Swaps in a minibinder against a Fur family transcriptional regulator

Our target was a Fur family transcriptional regulator from a Rhodospirillaceae bacterium.

Target sequence: MPCKDHEGCITTALEVADRICSEKQLKFTKLRKDILRMIWEEHVPQKAYDLLDKLQTTNHSAKPATVYRTLDFLLKNGFIHKVSSLNAFVGCSDPSNHEECYFLICDSCNEISEYCDPAISSAIRTITDKNQFMVLSTTLEIAGKCNECAQVLD

Starting binder: MKTRAELKRERDELAEELNELRKKSGNPEAFEELQAEFMMGRKAGGDPLSPEEVRRRIKEILAQ

Structure prediction before any mutation:
Amino acid sequence: MPCKDHEGCITTALEVADRICSEKQLKFTKLRKDILRMIWEEHVPQKAYDLLDKLQTTNHSAKPATVYRTLDFLLKNGFIHKVSSLNAFVGCSDPSNHEECYFLICDSCNEISEYCDPAISSAIRTITDKNQFMVLSTTLEIAGKCNECAQVLD
Amino acid sequence: MKTRAELKRERDELAEELNELRKKSGNPEAFEELQAEFMMGRKAGGDPLSPEEVRRRIKEILAQ
């Protein structure tokens, strides 16, 4: 679901990440906060080079490897999702249920909707349990057209 | 034999080189795609690019 109160969602995402990092004894550094904030500030998925360019406007010495390592940290801890089909990142609305979130991607405007639905998660788990398959990650991206784009002929 | 630290330095230096090429290029889109593939993996989930493959791709882009 899209965030309805953008500033509130950013604040909440940062507070949740800070709390989770404290509980896991992980360092939630200024750089990690800054990148997570930048990902949440935009309404479209953010690519690593866009984040680097934005970071370098305030910190000329920021390096690509540092951004890459920060994105790995944020992914590993469930604070962001990688949208594999776009090779880009979005904020995760529910880090506690990070693996239950799926995406609808408009192939015309690239707008993305995040859905975290237990019914879908349960169906996937039923299949993987029957096959005794140990799940390391799940990616479900559904390409189509949003309502606005679907009303455009051809 | 390269150590773990030497491999990390090689990747970090290549990432910096690629970013500089992207910023200076008259055709940045080709470097942007390569940078994304090197830093974050391919869109379709294939194997990560090796430094050797990235360097080959850089030569191809510069030859255009």

Every structure and every change in binding described here came from computation, and none was measured at the bench.

1. With aspartate in place of Arg22 and alanine in place of Gly41, the binder was predicted to bind far less strongly than the starting design, our first reference. Arg22, on the binder's first helix, had lain against target Tyr49 and formed a salt bridge with Asp53, while Gly41, in a loop, had grazed target Lys82. The candidate could not be placed reliably. Aspartate facing Asp53 would turn attraction into repulsion, though losing glycine's flexibility might also have mattered.

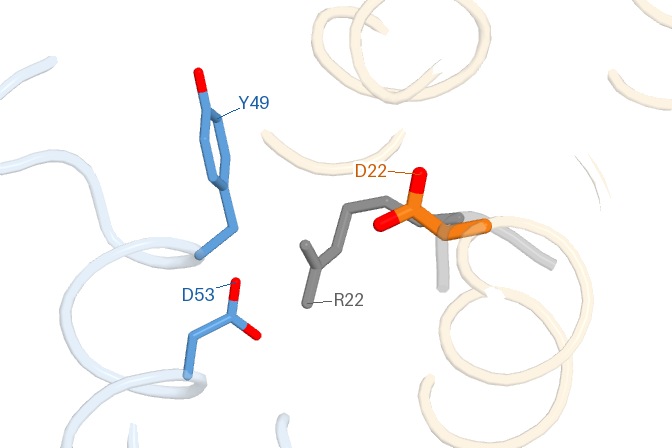
Aspartate in place of Arg22, overlaid on the earlier pose near target Tyr49 and Asp53, with the old side chain gray, the new one orange and target residues blue. The close-ups each come from a single predicted structure, whose polar contacts are dashed; some don't hold up in repeat predictions, and the text doesn't count them.

2. Tryptophan in place of Lys8, phenylalanine in place of Met40: predicted binding went down against the reference. Lys8 had rested on target Arg69 despite their like charges. Met40, in the loop, had nestled against target Tyr68 and Phe89, its backbone hydrogen-bonded to Lys82. No dependable pose emerged. Any relief of repulsion was perhaps outweighed by the difficulty of fitting rigid rings where flexible chains had been.

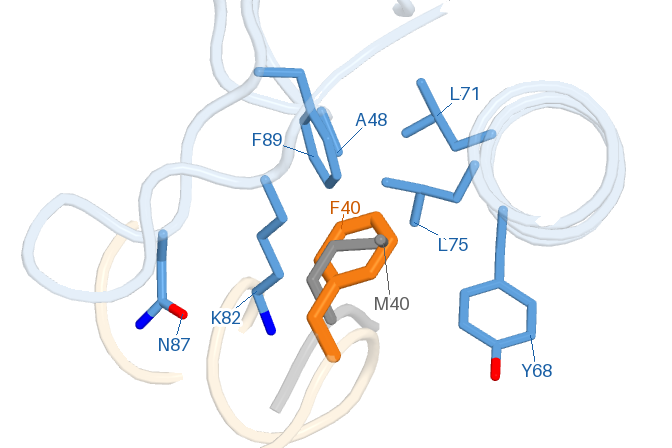
Phenylalanine in place of Met40, among target residues including Tyr68, Lys82 and Phe89.

3. We next assessed leucine in place of Asp12 with aspartate in place of Gly41, and predicted much weaker binding than the reference. Binder Asp12 had touched target Ala65 and paired with Arg69, a salt bridge leucine cannot make. The candidate's position was uncertain, and since Gly41 had changed too, we could not assign the blame.

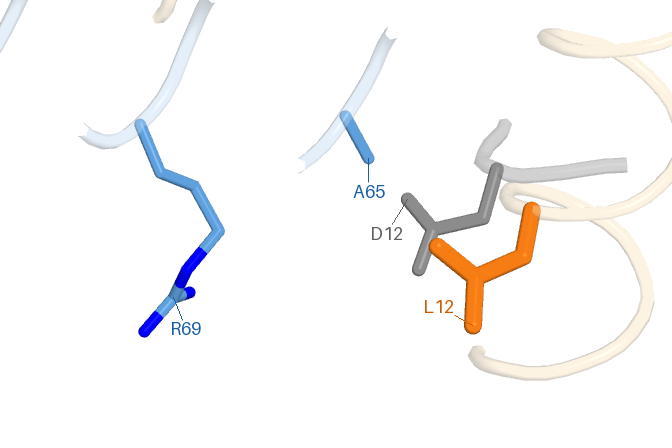
Leucine in place of Asp12, near target Ala65 and Arg69.

4. The candidate with methionine in place of Gln35 and leucine in place of Phe38 was predicted to bind more strongly, and became the reference. Both swaps lay on the binder's second helix. Gln35 had only brushed target Tyr49, whereas Met35 settled against Tyr68, whose ring suits a pliable, nonpolar neighbor. Neither residue at 38 touched the target consistently. Methionine was thus the likelier contributor, although it was not tested alone.

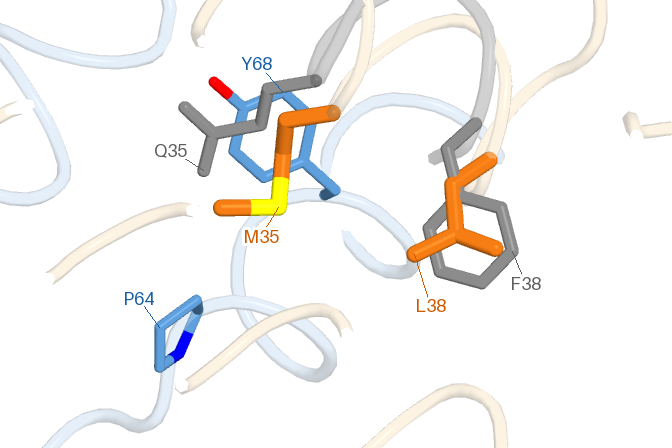
Methionine in place of Gln35 and leucine in place of Phe38, with the old binder overlaid on the new pose near target Pro64 and Tyr68.

5. Glutamate in place of Asp12, proline in place of Asn19: modelled binding fell far below the reference. Asp12 had held the salt bridge to target Arg69, and Asn19 had leaned on target Pro64. No trustworthy pose remained. Glutamate kept the charge but lengthened the reach, while proline, lacking a backbone amide hydrogen, may well have disrupted the first helix.

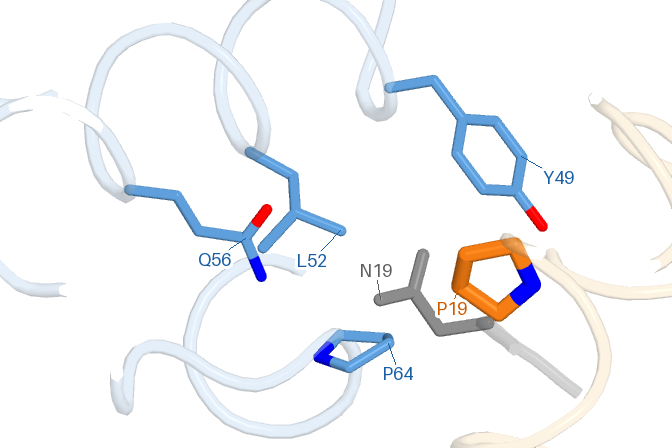
Proline in place of Asn19, near target Tyr49, Leu52, Gln56 and Pro64.

6. For tyrosine in place of Glu16 with leucine in place of Glu32, the prediction was much weaker binding than the reference. Glu16 had sat against target Pro64, and Glu32, on the second helix, against target Tyr49. The candidate found no convincing placement. Removing both acids may have been costly on a target surface bearing several basic residues.

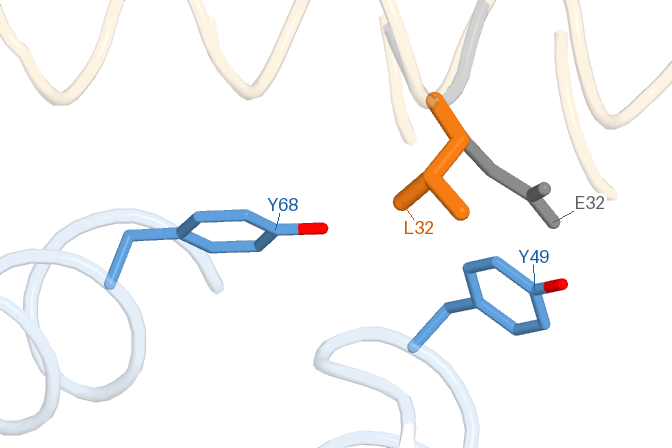
Leucine in place of Glu32, overlaid on the earlier pose near target Tyr49 and Tyr68.

7. With arginine in place of Glu16 and histidine in place of Lys23, the binder was expected to bind less strongly than the reference. Arg16 only skimmed target Pro64, where glutamate had fitted closely. Lys23, further along the first helix, had hydrogen-bonded to target Gln56, but the shorter histidine merely brushed Asp53. Either loosened contact could have contributed.

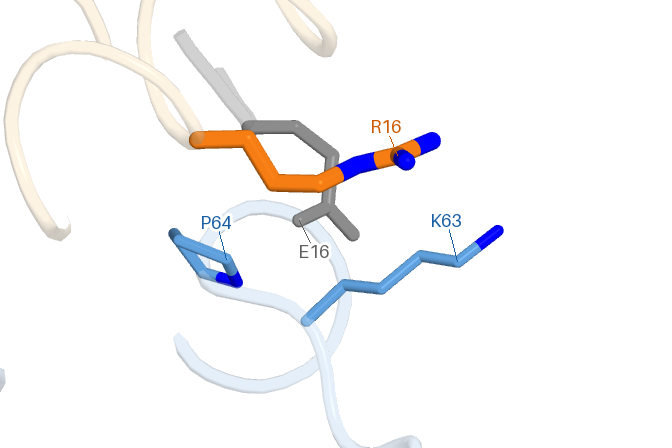
Arginine in place of Glu16, near target Lys63 and Pro64.

8. Tyrosine in place of Lys23, leucine in place of Met35: computed binding dropped relative to the reference. Tyr23 hydrogen-bonded to target Asp53 instead of Gln56, and Leu35 still lay against target Tyr68. Branched leucine may have fitted that ring less well, but the contacts did not clearly explain the decline.

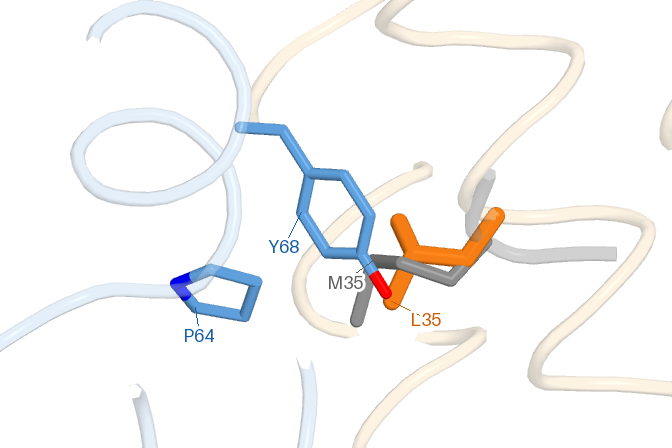
Leucine in place of Met35, near target Pro64 and Tyr68.

9. We assessed phenylalanine in place of Ala15 with leucine in place of Glu32, and predicted far weaker binding than the reference. Binder Ala15 had lightly touched target Pro64 and Ala65, where a large ring might not fit. Glu32 had rested on target Tyr49. As with the earlier Leu32 candidate, no reliable pose resulted, casting suspicion on that shared swap without isolating it.

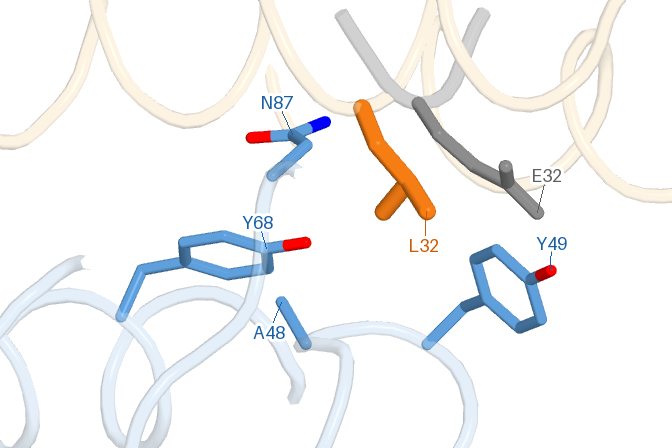
Leucine in place of Glu32, near target Ala48, Tyr49, Tyr68 and Asn87.

10. The candidate with tryptophan in place of Met39 was predicted to bind less strongly than the reference. Met39, on the second helix, had fitted against target Ala65, Tyr68 and Arg69, and tryptophan retained Ala65 and Tyr68. This lone swap suggested that a broad, rigid ring was an awkward shape for that stretch of target helix.

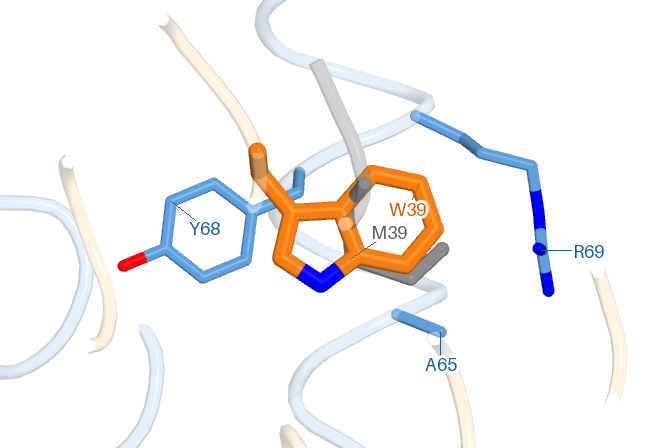
Tryptophan in place of Met39, near target Ala65, Tyr68 and Arg69.

11. Threonine in place of Lys23, tryptophan in place of Met35: predicted binding fell steeply against the reference. Lys23 had bonded to target Gln56 and Met35 had pressed on Tyr68, but this candidate could not be positioned with confidence. Threonine was perhaps too short, or tryptophan too bulky.

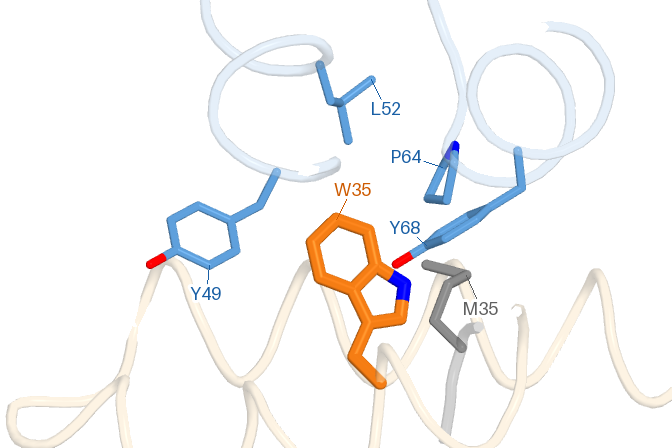
Tryptophan in place of Met35, near target Tyr49, Leu52, Pro64 and Tyr68.

12. For leucine in place of Met39, the prediction was much stronger binding, and this candidate became the reference. Leucine kept target Ala65 and Tyr68 but left Arg69. Tryptophan had done likewise, so that departure alone could not explain the gain. Elsewhere, binder Glu29 gained a salt bridge to target Lys47 and a hydrogen bond to Tyr49, and binder Glu32 hydrogen-bonded to Tyr68, while Lys23 lost its bond to Gln56. Compact leucine may have let the second helix seat better in this design.

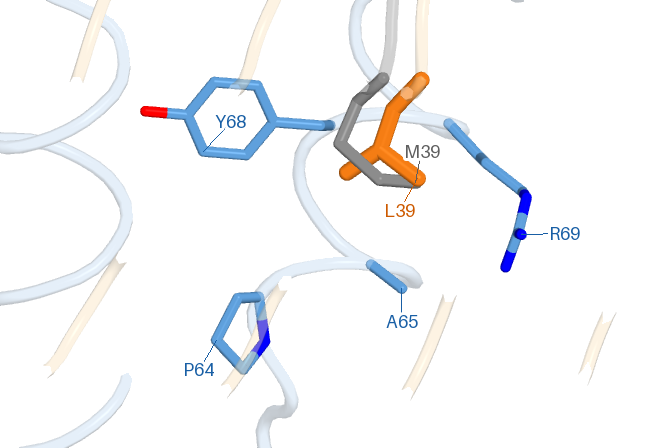
Leucine in place of Met39, near target Pro64, Ala65, Tyr68 and Arg69.

13. With glutamine in place of Ala36 and alanine in place of Lys43, the binder was predicted to bind more strongly, giving us a new reference. Ala36 had hardly reached target Tyr68; glutamine lay against it and hydrogen-bonded to Lys82 and Asn87 on the target's strands. In the binder's loop, Lys43 had made no lasting contact, whereas Ala43 grazed target Leu136 and Ser137. Binder Ala44 also settled onto Leu136, though Met35 lost contact with target Pro64. Either swap could have helped.

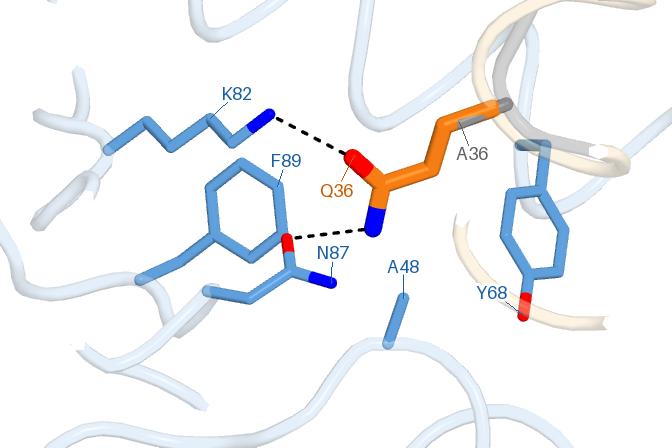
Glutamine in place of Ala36, among target residues including Tyr68, Lys82 and Asn87.

14. Tyrosine in place of Glu16, valine in place of Gln36: modelled binding went down against the reference. Tyr16 had only slight contact with target Pro64. Valine, short and nonpolar, just brushed target Tyr68 and Lys82 and could not make glutamine's hydrogen bonds. Binder Glu29 picked up a bond to target Asn87, apparently without compensating. This supported a role for Gln36, although the second swap clouded the inference.

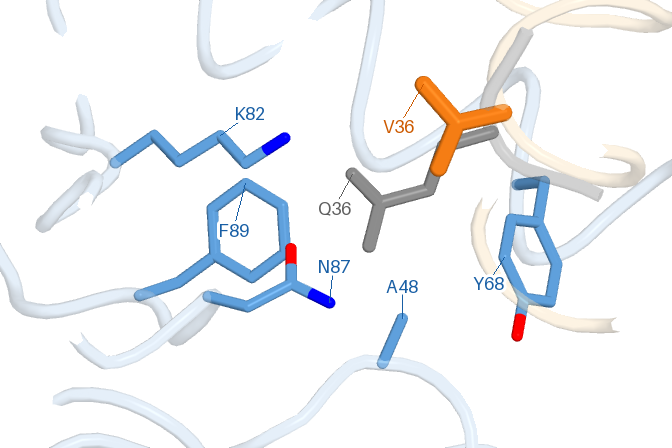
Valine in place of Gln36, among target residues including Tyr68, Lys82 and Asn87.

15. We assessed aspartate in place of Asn19 with serine in place of Ala44, and predicted binding about as strong as the reference, which we kept. Asp19 still met target Pro64 but brought negative charge near Asp53, and Ser44 loosened the contact with target Leu136. Binder Lys23 regained its hydrogen bond to target Gln56, perhaps offsetting those costs.

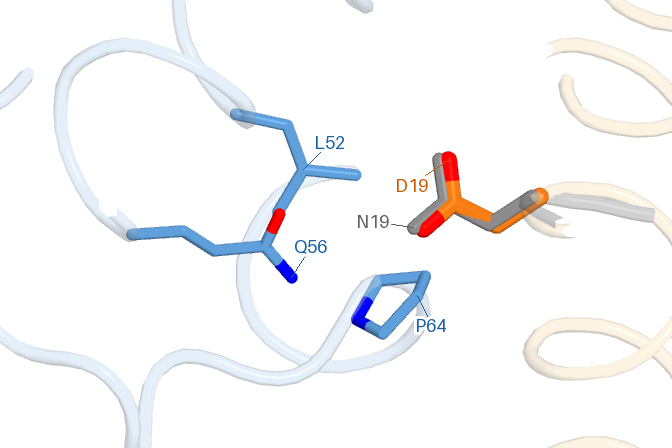
Aspartate in place of Asn19, near target Leu52, Gln56 and Pro64.

16. The candidate with lysine in place of Glu16 and methionine in place of Leu39 was expected to bind about as strongly, and the reference stood. Lys16 only grazed target Pro64, while Met39 touched Arg69 again alongside Ala65 and Tyr68. The contacts did not explain why undoing the earlier leucine swap cost so little. Its advantage may have depended on the surrounding sequence, or lysine may have compensated.

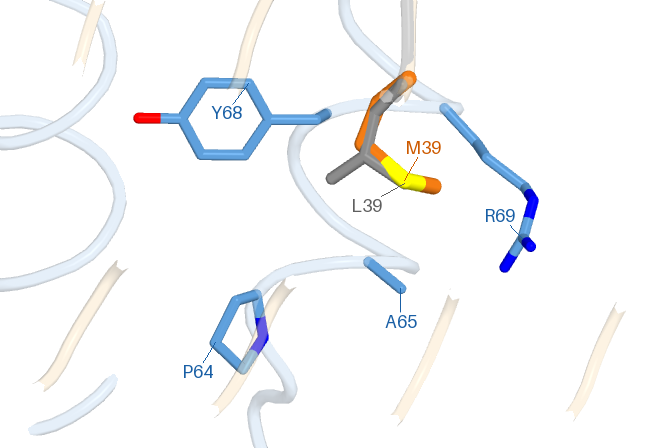
Methionine in place of Leu39, near target Pro64, Ala65, Tyr68 and Arg69.

The best design overall was candidate 13, which carried Met35, Gln36, Leu38, Leu39 and Ala43. Its interface was modelled with confidence, and it was predicted to bind far more strongly than the starting design.

Final binder: MKTRAELKRERDELAEELNELRKKSGNPEAFEELMQELLMGRAAGGDPLSPEEVRRRIKEILAQ

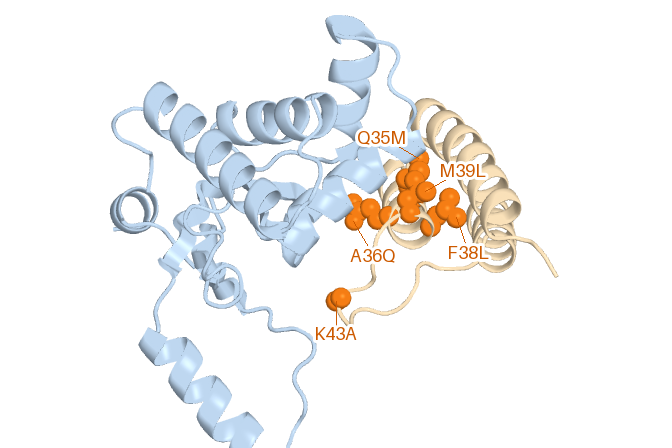
The whole final complex, with the target pale blue, the binder pale orange and side chains that differ from the start as orange spheres.

The predictions favored a binder that surrounded target Tyr68 with medium-sized nonpolar side chains: methionine at binder positions 35 and 40, and leucine at 39, where methionine was tolerated in one later setting. Met40 also reached target Leu71, Asp72 and Phe89. At binder position 36 they favored a long polar side chain able to bond to target Lys82 and Asn87. In the binder's loop, small residues sufficed, with Gly41 bonding through its backbone to target Asp72 and Ala44 resting on Leu136.

Around that core, the favored design paired opposite charges: binder Asp12 with target Arg69, Arg22 with Asp53, and Glu29 with Lys47. Binder Glu32 engaged target Tyr49 and Tyr68, while Ala15, Glu16 and Asn19 covered target Pro64 and Ala65.

The predictions argued most directly against tryptophan at binder position 39. Because the other swaps came in pairs, they warned more tentatively against large rings at 15, 35 and 40, proline in the first helix, and replacing Asp12, Arg22, Glu32, Gln36 or Gly41.